Side-chain changes in a minibinder against a DinB family protein

Our target is a DinB family protein from Actinomycetota. The site is a patch of helix and neighbouring loops, where alanines and larger nonpolar side chains lie among charged ones.

Here is the target sequence: MTELAPDPELLPDADEAATLHSFLEYYRSVFIRKAEGLSDEQVRLTVGNSELTLLGLVRHMAEVERGWFRRRFMDIDCPFLYCGDPAAPGADGADPDGADPDGDFHPGPGDTMAEAMRALQVEIDFARAATAGVPMHTLALADPAWNRIPGWRPSLRWILVHLIEEYARHCGHADLLREVADGATGD

The binder has 69 residues in three helices, and it starts as: MSDEEEHKEMSKKHPSKGKAFIEFAEAAQKEAEAEDGEEGEKALDELIEARIRVEEAVVETEKEEAAAQ

This is the structural model for those sequences.
């Protein structure tokens, strides 16, 4: 097992849409590779006093993709994968899922990286389909009350930049976690 | 993957969902090209309707997939 699939190509001379899509595809690929090929114990390791784990990061990115492309961009009402809705009025305090706004980082003993990777891939597939051929200035369709970013309805270009930033930042976290898990440096 | 290749793959897996995404992208393109006023308002209404059809198709597909497990 000596060769890895190549990352998607960055497109340095492309138009705005191709540039942003290729950067997001690149970071999706790099992020996923940093979390592959590890045992159930290794994906739960932490560094220092942080609660971040590779398993939690993959669950987190699935929630981030879902929140931006389903809920905000497309205005599709959908349940959280891991976090529950802490703002929902408790019907009587009996939330059957036990809403946890940080639930992506609180996997139970039976939660696996395989399931988290499948969830992330489902959300990536949705995001690809929902944004393909859509002009970069198209505004998110969700009610402004769901958008916590000042200036209201972000454009698709803004969302793509934000997703690139999310992945790049968490790739940095993943580099450190991978190094702890199996000694691989951030190369 | 190009936009056309992405839409084709979605349509093969989920025909009604793939069609809904294609129609959404087409409506978004029309809305982007529309002039302010009546044309722009109609284009925006059509985009919102296309989004509703995406939501319906996504919900239906996810229910079918959950039931198959």
């Amino acid at each position: 097992m000596t060769e890895l699939a190549p990352d998607p190509e960055l497109l340095p001379d492309a138009d705005e849409a191709a540039t942003l899509h290729s950067f997001l595809e690149y970071y999706r690929s790099v992020f996923i590779r940093k979390a592959e090929g590890l045992s159930d114990e290794q994906v739960r390791l932490t560094v220092g006093n942080s609660e971040l784990t590779l398993l939690g990061l993959v669950r987190h990115m699935a929630e981030v993709e879902r929140g931006w492309f389903r809920r905000r961009f497309m205005d599709i009402d959908c349940p959280f994968l891991y976090c529950g809705d802490p703002a929902a009025p408790g019907a009587d305090g009996a939330d059957p899922d036990g809403a946890d706004p940080d639930g992506d980082f609180h996997p139970g003993p039976g939660d696996t990286m395989a399931e988290a990777m499948r969830a992330l891939q489902v959300e990536i597939d949705f995001a690809r389909a929902a944004t393909a051929g859509v002009p970069m200035h198209t505004l998110a369709l969700a009610d402004p009350a769901w958008n916590r970013i000042p200036g209201w309805r972000p454009s698709l270009r803004w969302i793509l930049v934000h997703l690139i930033e999310e992945y790049a930042r968490h790739c940095g976290h993943a580099d450190l976690l991978r190094e702890v898990a199996d000694g691989a440096t951030g190369d | 993957m190009s936009d056309e290749e992405e839409h084709k793959e979605m349509s093969k897996k989920h025909p009604s969902k793939g069609k809904a995404f294609i129609e959404f992208a087409e409506a978004a393109q029309k809305e982007a090209e529309a002039e302010d006023g009546e044309e722009g308002e109609k284009a925006l209404d059509e985009l919102i309707e296309a989004r509703i059809r995406v939501e319906e198709a996504v919900v239906e597909t996810e229910k079918e997939e959950a039931a198959a497990q």

All the structures and effects we will discuss are computed predictions, not measurements, and real binding may differ.

At the outset, the binder's first helix lies against target Arg128, Ala129, Ala132 and Gly133. Its second helix covers target residues from Phe126 to Leu141, and its third runs past target Arg70, Met74, Asp75 and Ile76. Each mutant carries one change to the binder and is compared with the best design so far.

We begin in the second helix with Phe21Tyr, and predicted affinity is far lower. The phenylalanine rests against target Phe126, Ala129 and Ala130, and tyrosine meets the same residues. The only addition is a hydroxyl, which is probably costly to bury among nonpolar side chains. Phenylalanine stays.

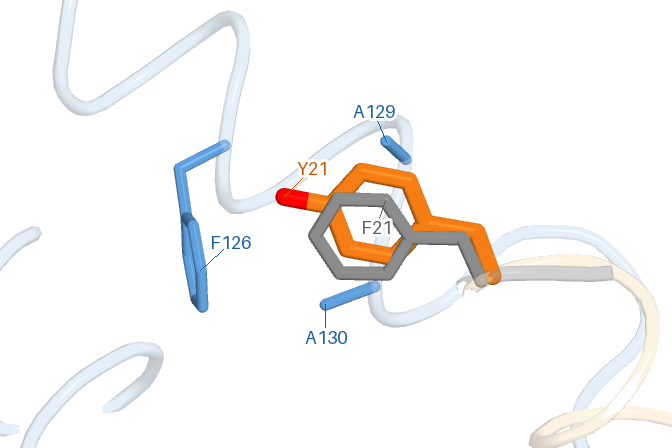
Phe21Tyr beside target Phe126, Ala129 and Ala130, with the old side chain in gray, the new one in orange and target residues in blue. In every panel, a dashed line is a polar contact in that particular model; the description keeps to bonds found in a majority of the models.

Phe21Met, at the same position, gives a much poorer predicted binder. This mutant cannot be placed reliably on the target, so its contacts are unknown. Methionine is nonpolar but flexible, which suggests that the patch needs the flat, rigid shape of the phenyl ring too.

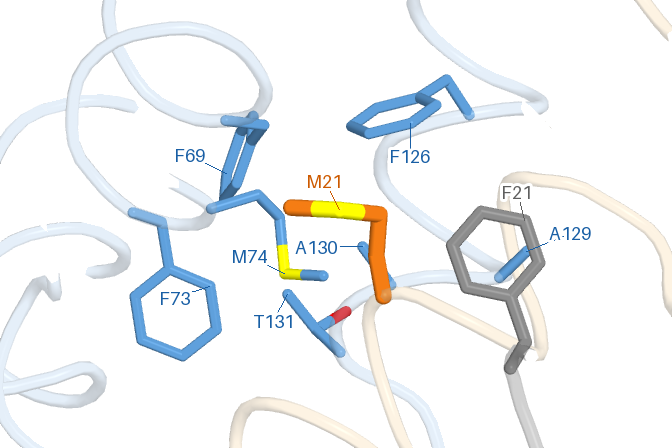
Phe21Met laid onto the earlier design's pose, with target residues including Phe126, Ala129 and Ala130.

In the third helix, Ile48Arg is predicted to stabilize the complex. The isoleucine has no consistent contact with the target, while the arginine comes near target Arg153, where two positive charges should repel. Binder Leu47 does gain a contact with target Leu141, which may help, but the arginine's own contact does not explain the result. We carry this change forward.

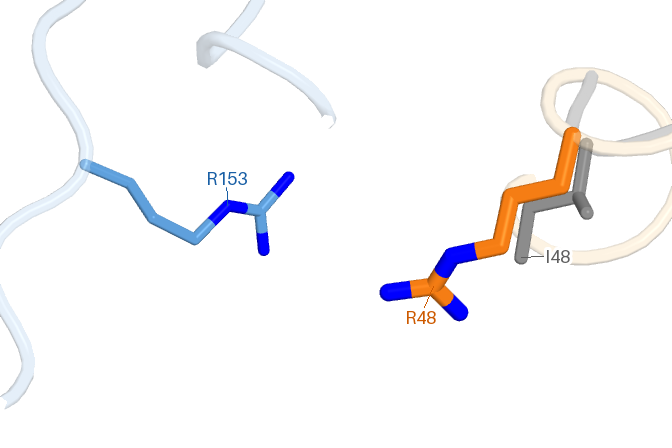
Ile48Arg with target Arg153.

With Gln29Arg, in the second helix, predicted affinity is about the same. Both side chains hydrogen-bond to the backbone of target Gly133 and lean on Pro135, so the new charge appears to add nothing. We keep glutamine.

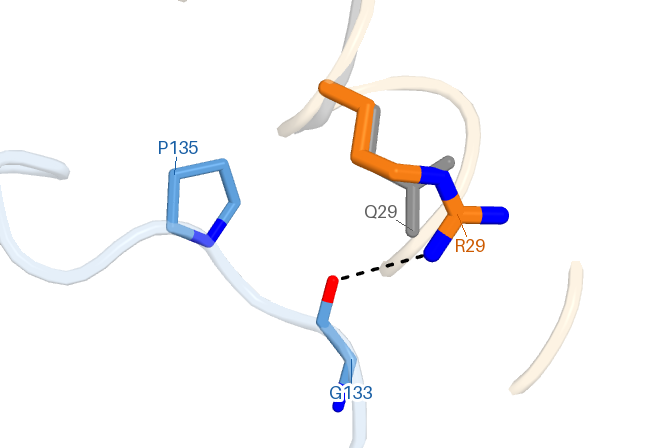
Gln29Arg with target Gly133 and Pro135.

Glu6Ile, in the first helix, is expected to make a stronger binder. Old and new side chains both touch target Arg128, Ala129 and Ala132, but a branched hydrocarbon plausibly suits the two alanines better than a carboxylate does. Next door, binder His7 shifts its hydrogen bond from the backbone of target Ala132 to that of Ala129. Ile6 joins Arg48 in the best design so far.

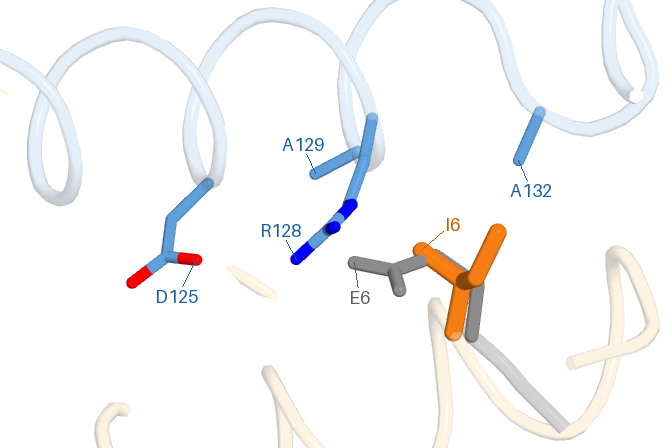
Glu6Ile with target Asp125, Arg128, Ala129 and Ala132.

Now take Lys17Leu, in the second helix, where predicted affinity is higher. Neither residue makes a lasting contact with the target. Elsewhere, binder Val58 loses its close contact with target Phe126, and binder Glu62 loses its salt bridge to target Arg70, so the contacts do not account for the gain. Leucine might steady the binder's own fold, though that is a guess. This change is kept as well.

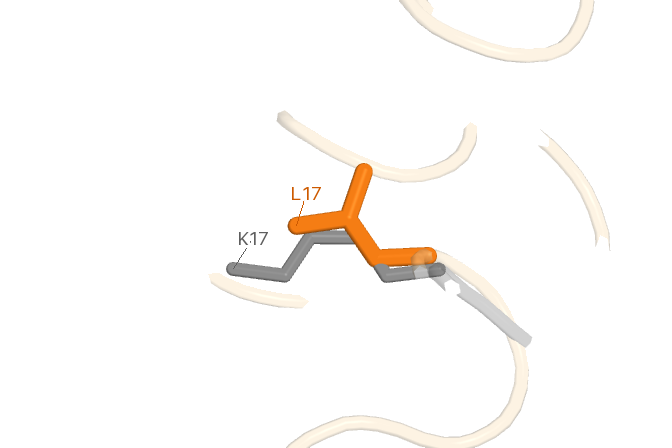
Lys17Leu, with no target residue near enough to draw.

Further along that helix, Ala25Gln is predicted to be harmless. Alanine sits against target Gly133, and glutamine does likewise. There seems to be room for a longer side chain, but it finds no new partner, and alanine stays.

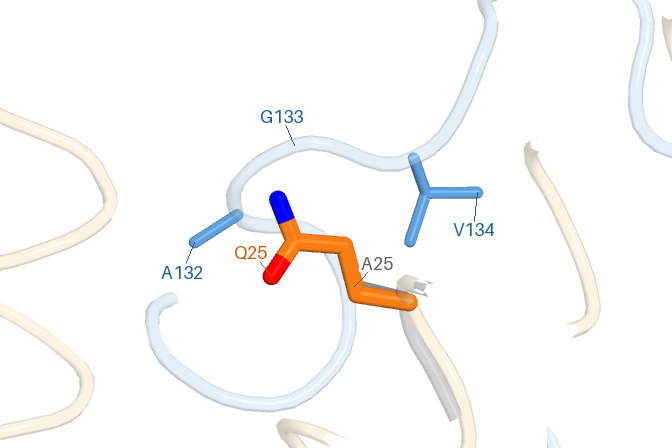
Ala25Gln with target Ala132, Gly133 and Val134.

Asp3Glu, early in the first helix, leaves predicted affinity essentially unchanged. The longer acid still lies against target Ala132 and Gly133, but lacks the aspartate's hydrogen bond to the Gly133 backbone. That bond apparently contributes little. We stay with aspartate.

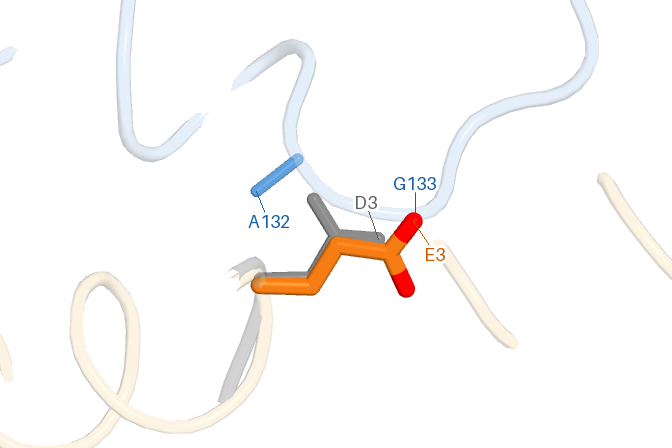
Asp3Glu with target Ala132 and Gly133.

Back in the third helix, Arg48Gly gives an equally good predicted binder. Glycine removes the charge near target Arg153 and has no regular contact of its own. So the earlier gain here may owe more to losing isoleucine than to acquiring arginine. Arg48 remains in the design.

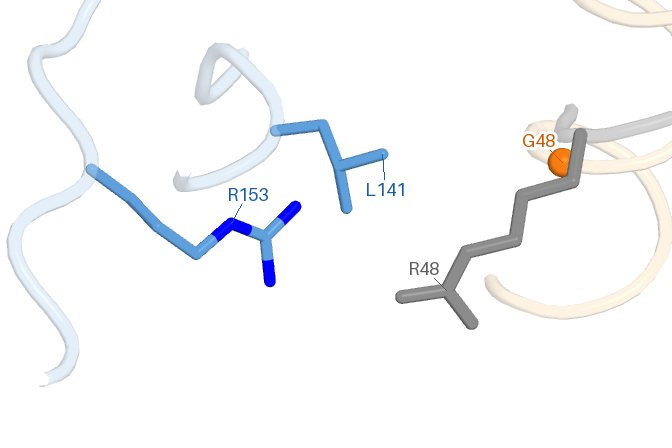
Arg48Gly with target Leu141 and Arg153.

His7Gln, in the first helix, is predicted neither to stabilize nor to destabilize the complex. Histidine touches target Ala129 and Ala132 and hydrogen-bonds to the Ala129 backbone. Glutamine gives up that packing and bonds to the Ala132 backbone instead, perhaps a fair exchange. Histidine is retained.

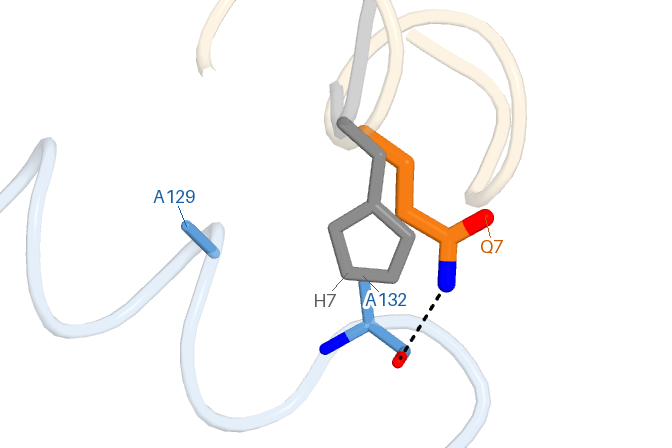
His7Gln with target Ala129 and Ala132.

For Gln29Leu, predicted affinity hardly moves. Leucine's side chain cannot hydrogen-bond to target Gly133, and it only grazes Pro135. This suggests that the glutamine's contacts with the loop are dispensable, although leucine offers no reason to switch.

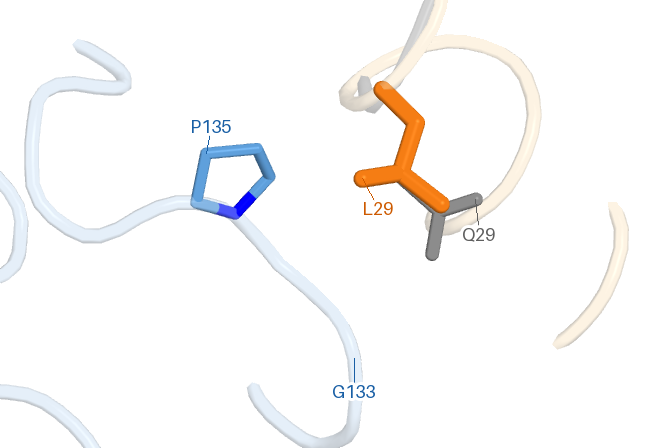
Gln29Leu with target Gly133 and Pro135.

The mutant Met10Ile is expected to bind about as well as the best design so far. Methionine reaches from the first helix to target Ala129, which the shorter isoleucine merely brushes, and binder His7 also loses its packing against that alanine. A looser fit here seems tolerable. Methionine stays.

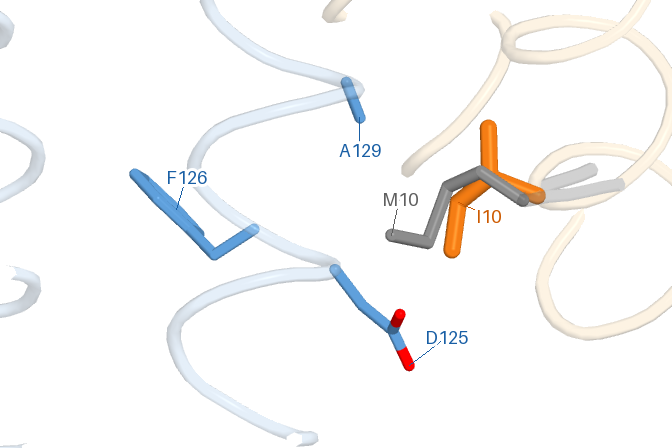
Met10Ile with target Asp125, Phe126 and Ala129.

Gln29Glu makes no real difference to predicted affinity. Glutamate keeps the contact with target Pro135 but loses the hydrogen bond to Gly133, presumably because it lacks the amide's donor group. Again the bond looks optional, and the change is not adopted.

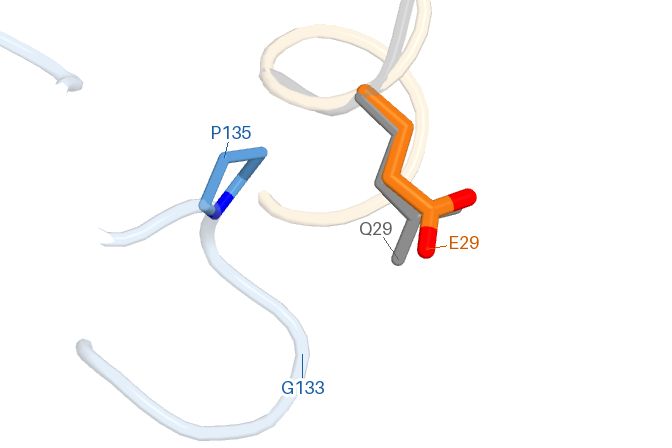
Gln29Glu with target Gly133 and Pro135.

In the third helix, Leu44Gly is predicted to be neutral. Neither residue engages the target consistently, so the interface has little to lose. Glycine often weakens a helix, but no such cost is apparent here. We keep leucine.

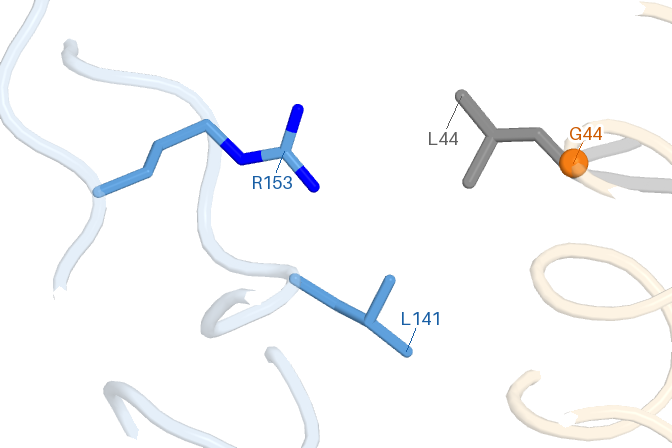
Leu44Gly with target Leu141 and Arg153.

Val58Trp, later in that helix, is expected to make a weaker binder. Valine at this stage only skims target Arg70, Ile76 and Phe126. Tryptophan presses against Arg70 and Phe126, while binder Arg51 gains a hydrogen bond to the backbone of target Met74 and a salt bridge to Asp75. Those added contacts do not explain the loss, though the bulky ring may strain the fit. Valine stays.

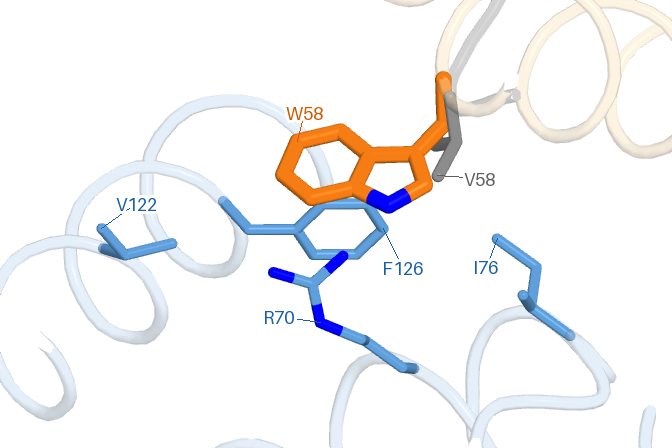
Val58Trp with target Arg70, Ile76, Val122 and Phe126.

With Ala32Tyr, late in the second helix, predicted affinity holds level. Like alanine, tyrosine lies against target Pro135 and His137, but binder Gln29 loses its contacts with target Gly133 and Pro135. The loop seems to accommodate the ring without rewarding it, and alanine is retained.

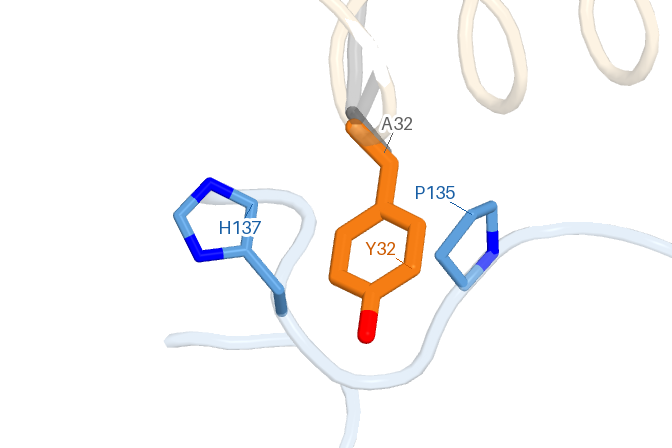
Ala32Tyr with target Pro135 and His137.

Glu55Trp, in the third helix, is neither a better nor a poorer predicted binder. Glutamate touches target Ile76, and tryptophan extends that contact to Asp77, while binder Arg51 gains a salt bridge to target Asp75. Contacts on this acidic loop may be too exposed to water to count for much. We keep glutamate.

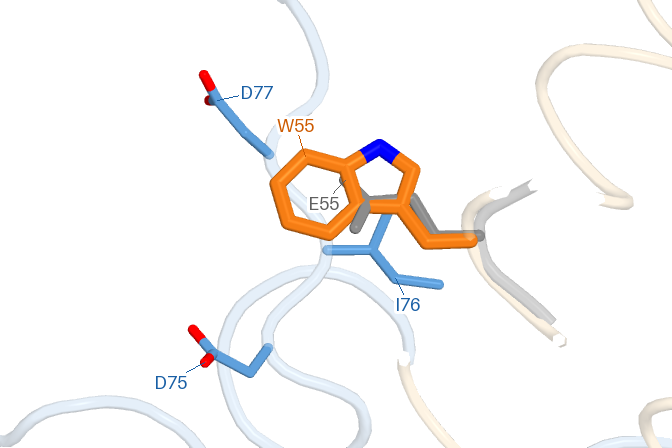
Glu55Trp with target Asp75, Ile76 and Asp77.

Gln29Met is predicted to be harmless, though no help. Methionine maintains the contact with target Pro135 without the hydrogen bond to Gly133. Positive, negative and nonpolar replacements thus all fare alike here, and glutamine stays.

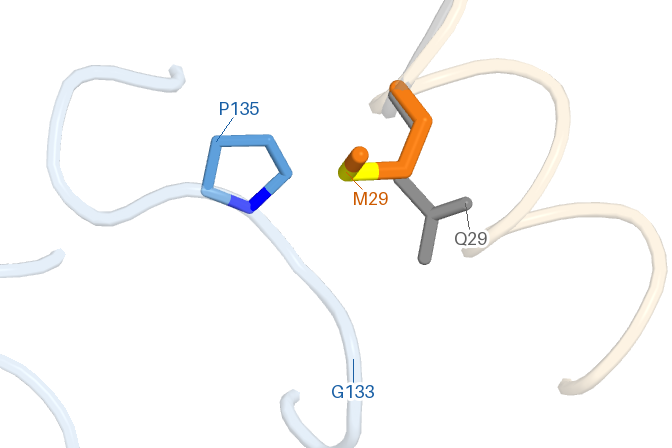
Gln29Met with target Gly133 and Pro135.

The best design overall is therefore Glu6Ile + Lys17Leu + Ile48Arg. It is a far better predicted binder than the start, and its interface is modelled with confidence.

Its sequence is: MSDEEIHKEMSKKHPSLGKAFIEFAEAAQKEAEAEDGEEGEKALDELREARIRVEEAVVETEKEEAAAQ

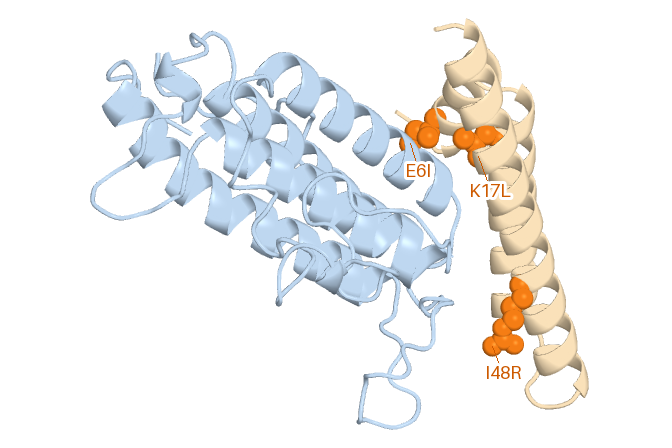
The whole final complex, with the target in pale blue, the binder in pale orange and the side chains that differ from the start as orange spheres.

So what does this target want from a binder? The predictions favor nonpolar side chains of the proper shape against its alanine-rich helix: above all phenylalanine at binder position 21, facing target Phe126, Ala129 and Ala130, and then isoleucine over glutamate at position 6. They also favor leucine over lysine at 17 and arginine over isoleucine at 48, where glycine serves equally well, for reasons the contacts leave open. Binder Phe24, Leu47, Arg51 and Val54 cover the area around target Met74 and Leu141, but they are never varied, so their importance is untested.

Binder positions 3, 7, 10, 25, 29, 32, 44 and 55 accept the replacements tried without predicted gain, and the hydrogen bonds to target Gly133 each appear expendable. What the predictions advise against is adding a hydroxyl to the ring at 21, trading that ring for methionine, or putting a bulky tryptophan in place of the small valine at 58, even though it makes more contact.